Nanobody variants against the enamine deaminase RidA

Target, RidA from Hyphomicrobiales: MMLERLNPASAPQPASAYSQAVAHSAGARRLVLSGQIGMTPGGEIVEGLEAQISQAFANFMAIVNAAGLGPEHVVKIVVYMVAGGDVAAYRRIRDKVFGAYPPASTYVVVAGLADPRFLFEVEGEAVG

Starting nanobody binder, numbered sequentially along the chain: EVQLVESGGGVVQPGGSLRLSCAASGFAIENIIMYWYRQAAGIERELIASIFPFGITAYVDSVKGRFTISRDNSENTMYLQMNSLRAEDTGLYYCAAWDFYGPQGTLYWGQGTLVTVSS

Here is the predicted structure of the unmutated complex.
């Protein structure tokens, strides 16, 4: 299944490598992911923002891959960054994960996540 | 068959250095996450260092500045350079690799290599 990525000229252009909208056909199987944090499969929280972003996206993609899907099937992500976080580091890691397949994206600065050690969380959905 | 084999452990005096190796077979290490854990006698295994795709690394506070994790994709081997060793670094050191593309979704573990820091 091919997702349709839309960046209409009648709206602002994306500020970085994401899509303003992603469309898909009705009736496609929908995968909705729980939010992912910088926790290893063994339950350890990795230290530092870039490591947590990397681990969180690996967790996200592990779930996508377990459903038989890839980055090209991801429709939307929602990112929660604890205040003081490095947006440029997030963008670099995100861009490597998605490559030519930028999803729709929301980025929110938050006061905190469920545990003070969590610096970054990503949720989203895929179709296919 | 996936296999991880650690080497480079030994006996060293406080302040000394060791370099541990983790040779992988059955998969390429380039785009996966790899870890070093250590286990002292009577204590739970602890994560001490992590290496991610694209050159990102992480360390626990007790080893930061003294230990360096790295990998050589052409040798399919991960390393842990341990400097300024202390008695509390004594333990069994394990490498681990996360095959998050596989249906099992579990860590693969090596057998461990012993590091003893004694005066």
């Amino acid at each position: 299944m091919m997702l349709e990525r839309l960046n209409p000229a009648s709206a602002p252009q994306p500020a970085s490598a994401y899509s303003q909208a992603v469309a898909h056909s009705a009736g496609a199987r929908r995968l909705v992911l729980s939010g992912q944090i910088g926790m290893t499969p063994g339950g350890e929280i990795v230290e530092g923002l870039e490591a947590q972003i990397s681990q969180a996206f690996a967790n996200f993609m592990a779930i996508v891959n377990a459903a038989g899907l890839g980055p090209e099937h991801v429709v939307k992500i929602v990112v929660y960054m604890v205040a003081g976080g490095d947006v440029a580091a997030y963008r670099r890691i995100r861009d490597k994960v998605f490559g030519a397949y930028p999803p729709a994206s929301t980025y929110v600065v938050v006061a905190g996540l469920a545990d003070p050690r969590f610096l970054f969380e990503v949720e989203g959905e895929a179709v296919g | 068959e996936v296999q991880l084999v650690e080497s480079g452990g030994g006996v060293v005096q406080p302040g000394g250095s060791l370099r541990l190796s983790c040779a992988a077979s059955g998969f390429a290490i380039e785009n996966i996450i790899m870890y070093w854990y250590r286990q002292a006698a009577g204590i739970e295994r602890e994560l001490i260092a992590s290496i991610f795709p694209f050159g990102i690394t992480a360390y626990v506070d007790s080893v930061k500045g003294r230990f360096t994790i790295s990998r050589d994709n052409s040798e399919n081997t991960m390393y842990l350079q341990m400097n300024s060793l202390r008695a509390e670094d004594t333990g069994l050191y394990y490498c681990a690799a996360w095959d998050f593309y596989g249906p099992q979704g579990t860590l693969y573990w090596g057998q461990g290599t012993l590091v003893t820091v004694s005066s």

All structures and effects on binding reported here come from computation, not experiment.

Should the binder mutations Ile56Glu, Trp98Tyr and Tyr101Ala be adopted, the target is predicted to be held far more weakly. In the starting binder, Ile56 of CDR2 rests against target Glu50, Ala51 and Ile93. In CDR3, Trp98 covers target Pro41, Ala58, Asn59 and Ala62, while Tyr101 grazes target Asn65. The variant cannot be placed reliably on the target. A carboxylate near target Glu50 may be repelled, but the three effects cannot be separated. The starting sequence remains the working design.

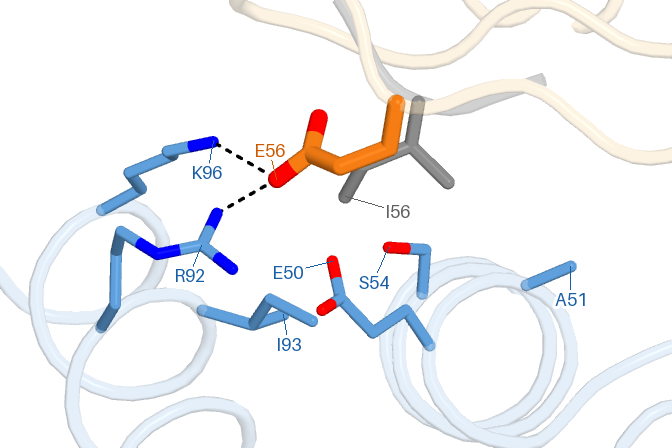
Ile56Glu near target Glu50, Ala51 and Ile93, with the old side chain in gray, the new one in orange and target residues in blue. In every panel, a dashed line is a polar contact in that particular model; the text follows the consensus of the predictions, so the two can differ.

Introduced into the binder, Phe52Thr and Phe54Tyr give a predicted affinity that is severely compromised. Both lie in CDR2, where Phe52 contacts target Val46, Ala51, Ser54 and Gln55, and Phe54 leans on target Lys96. No dependable binding mode emerges, possibly because a short threonine cannot cover the same surface as a ring.

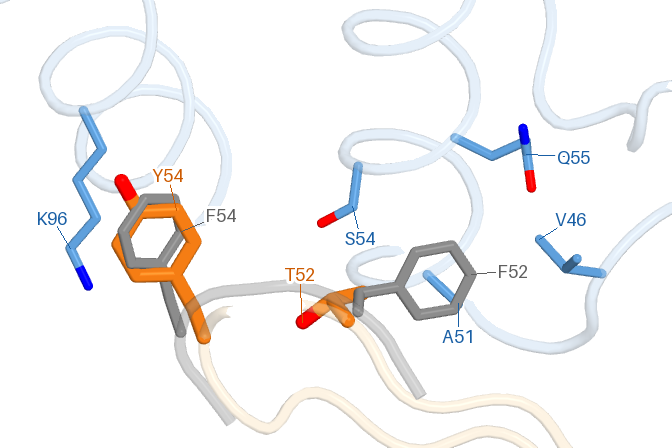
Phe52Thr and Phe54Tyr, overlaid on the working design's pose, with target Val46, Ala51, Ser54, Gln55 and Lys96.

Predicted affinity for the variant carrying Tyr35His, Phe52Ser and Trp98Phe goes down sharply. Binder Tyr35, in CDR1, ordinarily sits against target Thr40 and hydrogen bonds to target Gln55. Each mutation shrinks an interface aromatic, so lost packing is a plausible cause, although the model is too uncertain to show new contacts.

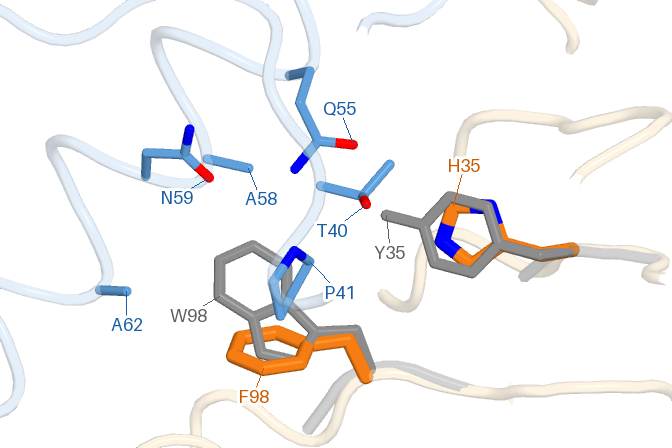
Trp98Phe and Tyr35His, overlaid on the working design's pose, with target Thr40, Pro41, Gln55 and Asn59.

Ile56Leu within CDR2 of the binder is computed to strongly disfavor binding. The isoleucine's fit against target Glu50, Ala51 and Ile93 gives way to a poorly defined complex. Leucine has the same size and similar hydrophobicity, which suggests that the shape of the β-branched side chain matters here.

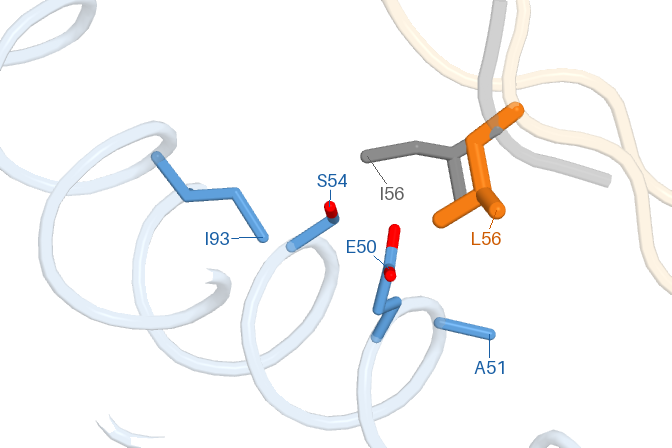
Ile56Leu beside target Glu50, Ala51, Ser54 and Ile93.

With the working design as the baseline, Phe52Trp and Ile56Thr greatly lower modelled affinity. The original side chains both touch target Ala51, whereas their replacements have no trustworthy placement. An indole may crowd this helix surface, and threonine keeps the β-branch but offers less nonpolar area to target Ile93.

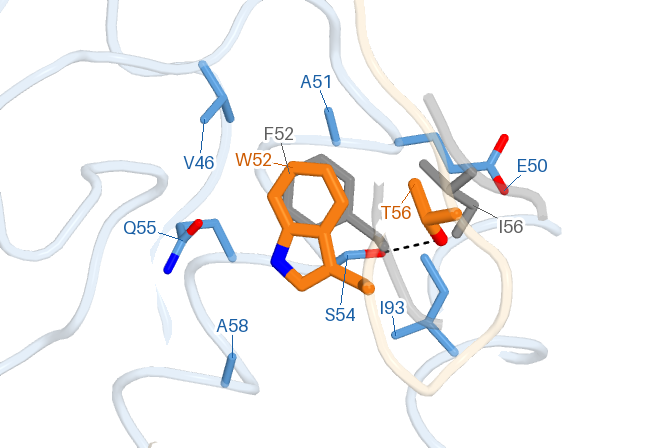
Phe52Trp and Ile56Thr near target Val46, Glu50, Ala51, Gln55 and Ile93.

With Trp98Ala, the binder is expected to hold the target much less firmly. The indole reaches from target Pro41, in a loop, to Ala58, Asn59 and Ala62 on a target helix. A methyl group presumably cannot bridge them, and the variant finds no convincing orientation.

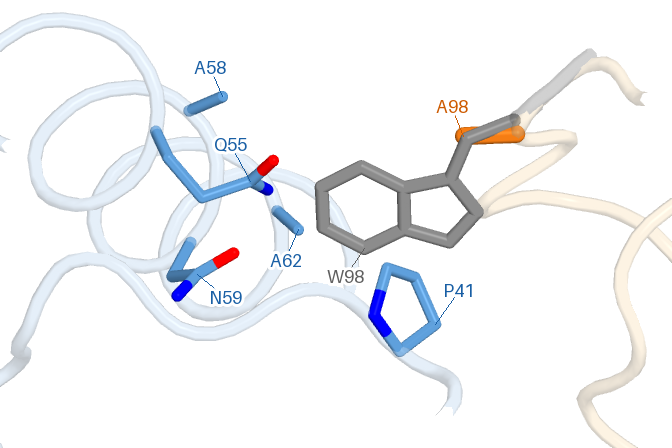
Trp98Ala, overlaid on the working design's pose, with target Pro41, Ala58, Asn59 and Ala62.

Should Tyr35Met, Phe54Gln and Phe100Tyr be adopted, the target is expected to be held more weakly. Binder Phe100, in CDR3, originally touches target Ala58. Methionine lacks the hydroxyl that bonds to target Gln55, and glutamine removes the ring beside target Lys96. Either could contribute, but the new contacts are unresolved.

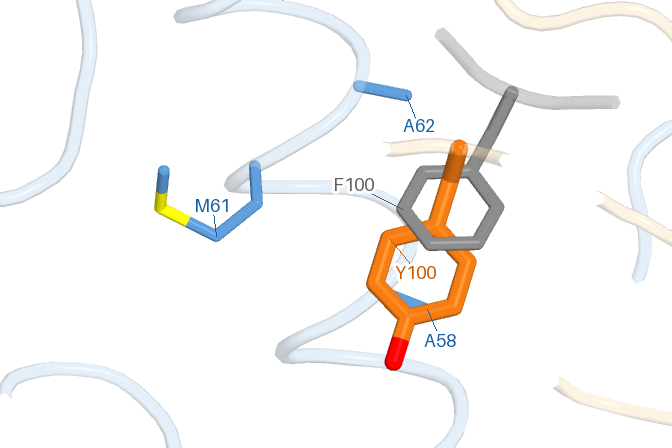
Phe100Tyr beside target Ala58, Met61 and Ala62.

Introduced together, Phe52Leu, Phe54Ala and Gly105Ile leave computed affinity heavily compromised. Binder Gly105, in CDR3, has no persistent target contact, and the variant has no well-defined docking. Removing both CDR2 rings may cost packing on target Val46 and Lys96, while replacing a glycine could alter the loop's shape.

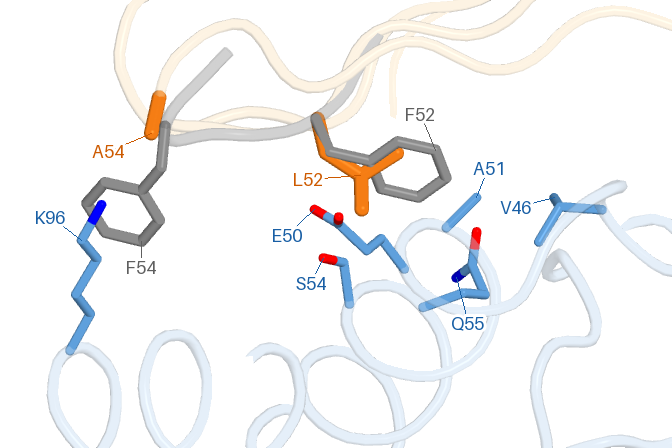
Phe52Leu and Phe54Ala, overlaid on the working design's pose, with target Val46, Ala51, Gln55 and Lys96.

Predicted affinity for the Tyr35Ser variant falls steeply. Serine retains a hydroxyl but is probably too short to reach target Gln55 or cover target Thr40 as tyrosine does. Its own contacts cannot be assigned.

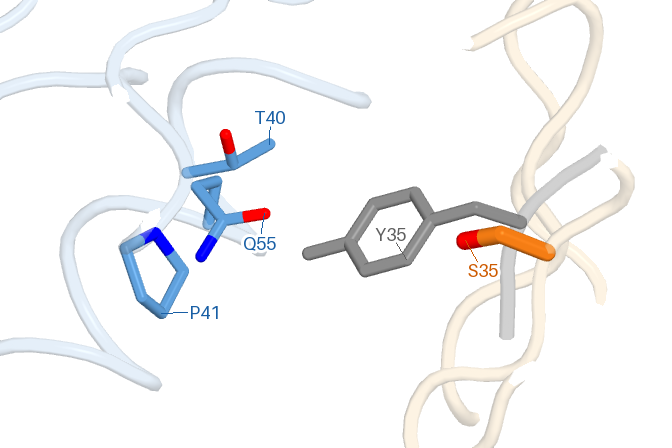
Tyr35Ser near target Thr40, Pro41 and Gln55.

Tyr35Ser, Phe52Ile and Leu107Val within the binding loops strongly disfavor predicted binding. Binder Leu107, in CDR3, only brushes target Pro41 beforehand, and the mutated complex is uncertain. Tyr35Ser is very costly alone, so this variant says little about the other two mutations.

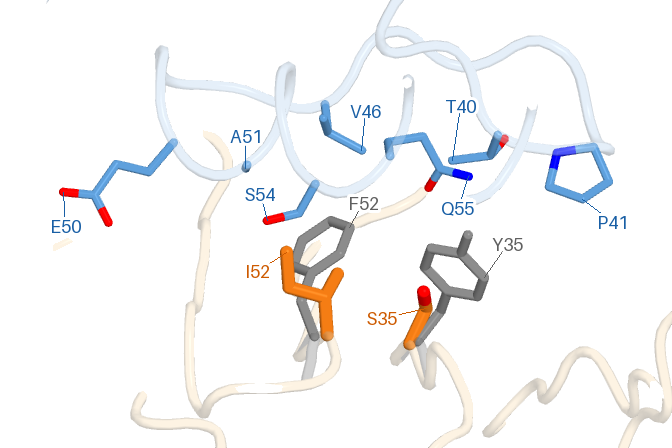
Phe52Ile and Tyr35Ser, overlaid on the working design's pose, with target Thr40, Val46, Ala51 and Gln55.

Relative to the working design, Phe54Ile and Phe100Tyr lower computed affinity. The original rings meet target Lys96 and Ala58, respectively. Isoleucine may lie along the lysine less well than a flat ring, but without a reliable structure the contacts do not settle the cause.

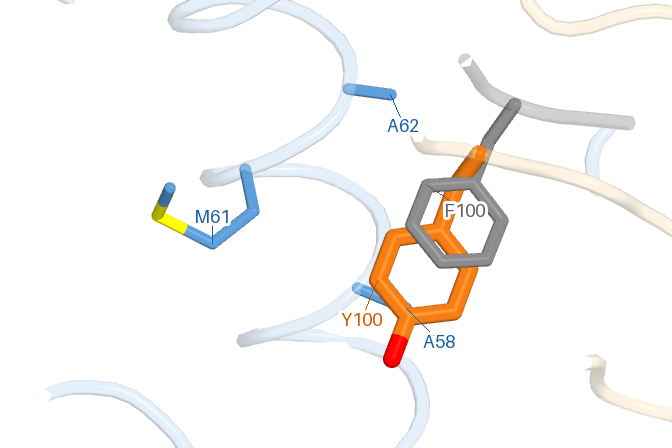
Phe100Tyr with target Ala58, Met61 and Ala62.

With Tyr35Leu, the binder is predicted to hold the target far less firmly. Leucine offers nonpolar bulk but cannot replace the hydrogen bond to target Gln55, and no clear binding mode results. Taken with serine, this suggests that the position needs both reach and a polar tip. The working design is still the starting sequence.

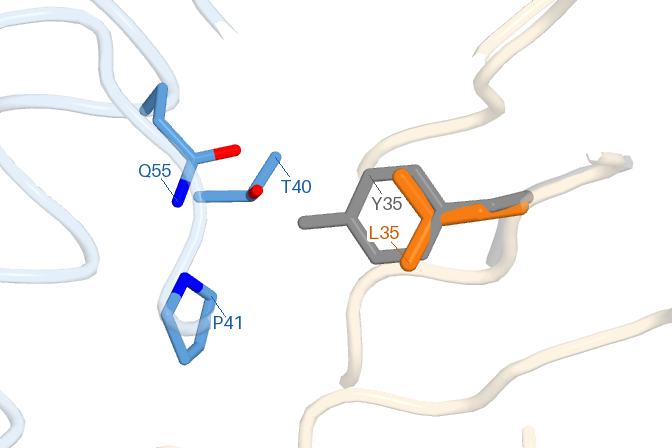
Tyr35Leu near target Thr40, Pro41 and Gln55.

Should Gly102Ser be adopted, the target is predicted to be held more tightly. This CDR3 glycine makes no lasting contact, and serine only skims target Asn65, which hardly explains the gain. Serine may instead restrict the loop's flexibility. The variant becomes the working design.

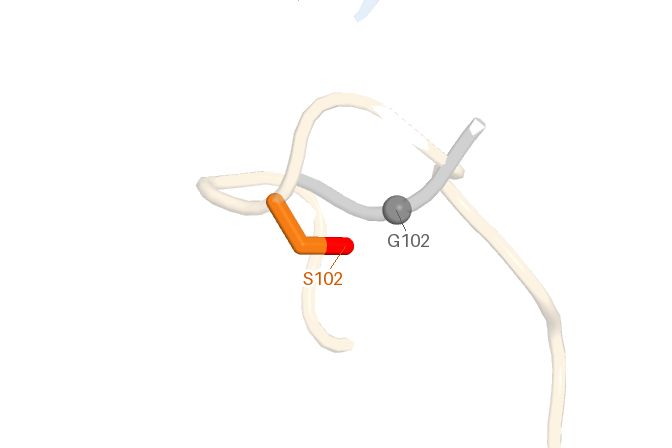
Gly102Ser, with no target residue near enough to be drawn.

Introduced into the binder, Phe54Asn gives a modelled affinity that is compromised. The asparagine hydrogen bonds to target Ser54, but packing against target Lys96 disappears, and binder Ile56 loses touch with target Ile93. The new polar contact apparently does not repay the lost nonpolar ones, and the binder keeps Phe54.

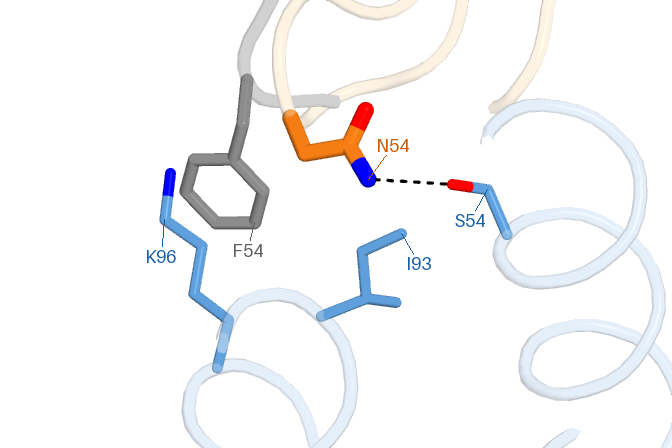
Phe54Asn among target Ser54, Ile93 and Lys96.

Predicted affinity for the variant carrying Phe52His and Pro103Arg goes up. Histidine keeps a flat ring against target Ala51, Ser54 and Gln55, giving up target Val46 but adding a hydrogen bond to target Ser54. In CDR3, Pro103 lightly touches target Asn65 and Ala66, whereas arginine lies against that alanine and bonds to its backbone. Either mutation could supply the gain, and both enter the working design.

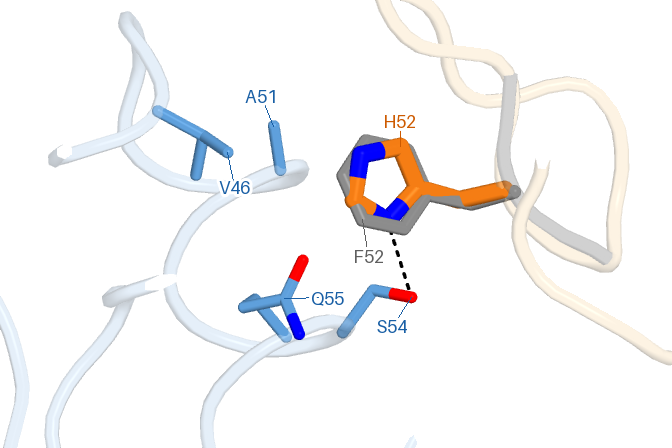
Phe52His beside target Val46, Ala51, Ser54 and Gln55.

Trp98Tyr, Phe100Tyr and Tyr101Trp within CDR3 of the binder are computed to favor binding. Tyr98 preserves the packing on target Pro41, Ala58, Asn59 and Ala62 and adds a hydrogen bond to that asparagine. Tyr100 touches target Ala58 and Ala62, as Phe100 does in the working design, and the larger Trp101 newly reaches the nonpolar target residues Met61 and Val97. The backbones at binder positions 100 and 101 remain bonded to target Asn65.

Elsewhere, binder Asn31 gains packing and a hydrogen bond with target Lys96, and binder Phe54 meets target Arg92, while His52 loses target Gln55 and Arg103 releases target Ala66. All three mutations are carried forward, with none individually credited. Trp98Tyr and Phe100Tyr also occur in poorer variants above, so a combination's outcome need not apply to each member.

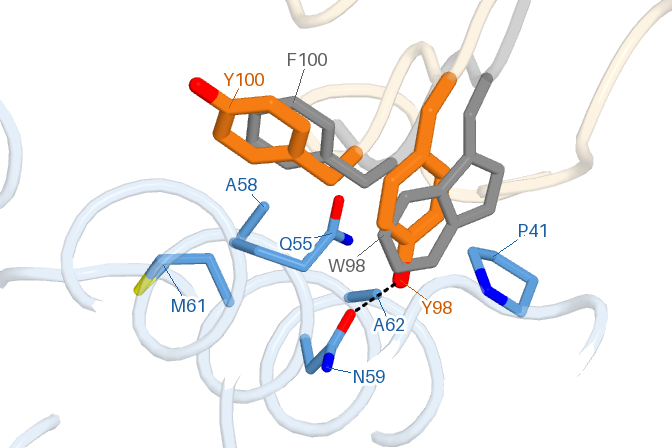
Trp98Tyr and Phe100Tyr against target Pro41, Ala58, Asn59, Met61 and Ala62.

With the working design as the baseline, His52Leu greatly lowers predicted affinity. Leucine still touches target Ala51 and Ser54 and regains target Gln55, but it cannot hydrogen bond to the serine. The contacts of binder Asn31 with target Lys96 and of binder Phe54 with target Arg92 also vanish. The histidine's flat, polar ring may therefore help to seat the neighboring residues, and it is retained.

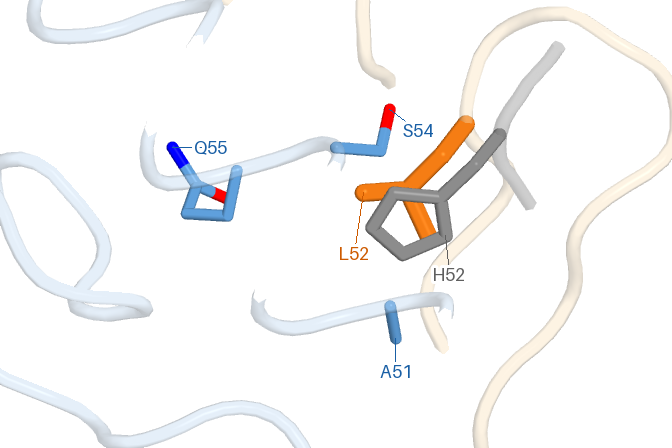
His52Leu beside target Ala51, Ser54 and Gln55.

The best design of the series carries Phe52His, Trp98Tyr, Phe100Tyr, Tyr101Trp, Gly102Ser and Pro103Arg. It ranks far above the start in predicted binding, and its interface is modelled with confidence.

Its sequence is: EVQLVESGGGVVQPGGSLRLSCAASGFAIENIIMYWYRQAAGIERELIASIHPFGITAYVDSVKGRFTISRDNSENTMYLQMNSLRAEDTGLYYCAAYDYWSRQGTLYWGQGTLVTVSS

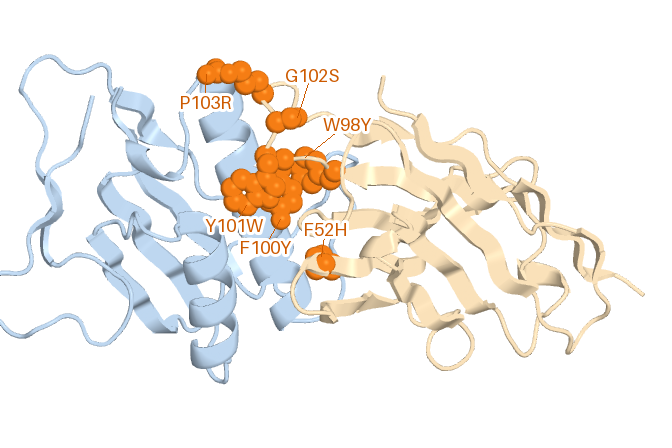
The whole final complex, with the target in pale blue, the binder in pale orange and side chains that differ from the start as orange spheres.

The predictions favor a binder that lays aromatic rings across the target's helices and adjoining loop, several of them also supplying a hydrogen bond. Binder position 35 favors tyrosine, which bonds to target Gln55. Position 52 suits a compact ring, with histidine bonding to target Ser54, and position 98 suits a large aromatic, with tyrosine bonding to target Asn59. Nonpolar packing near target Ile93 and Lys96 is best served, among the residues tried, by binder Phe54 and Ile56.

In CDR3, the favored combination also has an aromatic at 100 over target Ala58 and Ala62, tryptophan at 101 against target Met61 and Val97, and serine at 102, with Leu107 resting on target Pro41. Binder Asn31 and Ile33 contact target Lys96 and Gln55, respectively, and framework Tyr37 and Leu47 engage target Glu44, although these four positions are untested. The predictions argue against serine or leucine at binder position 35, leucine at 52 or 56, asparagine at 54 and alanine at 98. More generally, they favor adding hydrogen bonds while keeping ring packing, and disfavor giving up one for the other.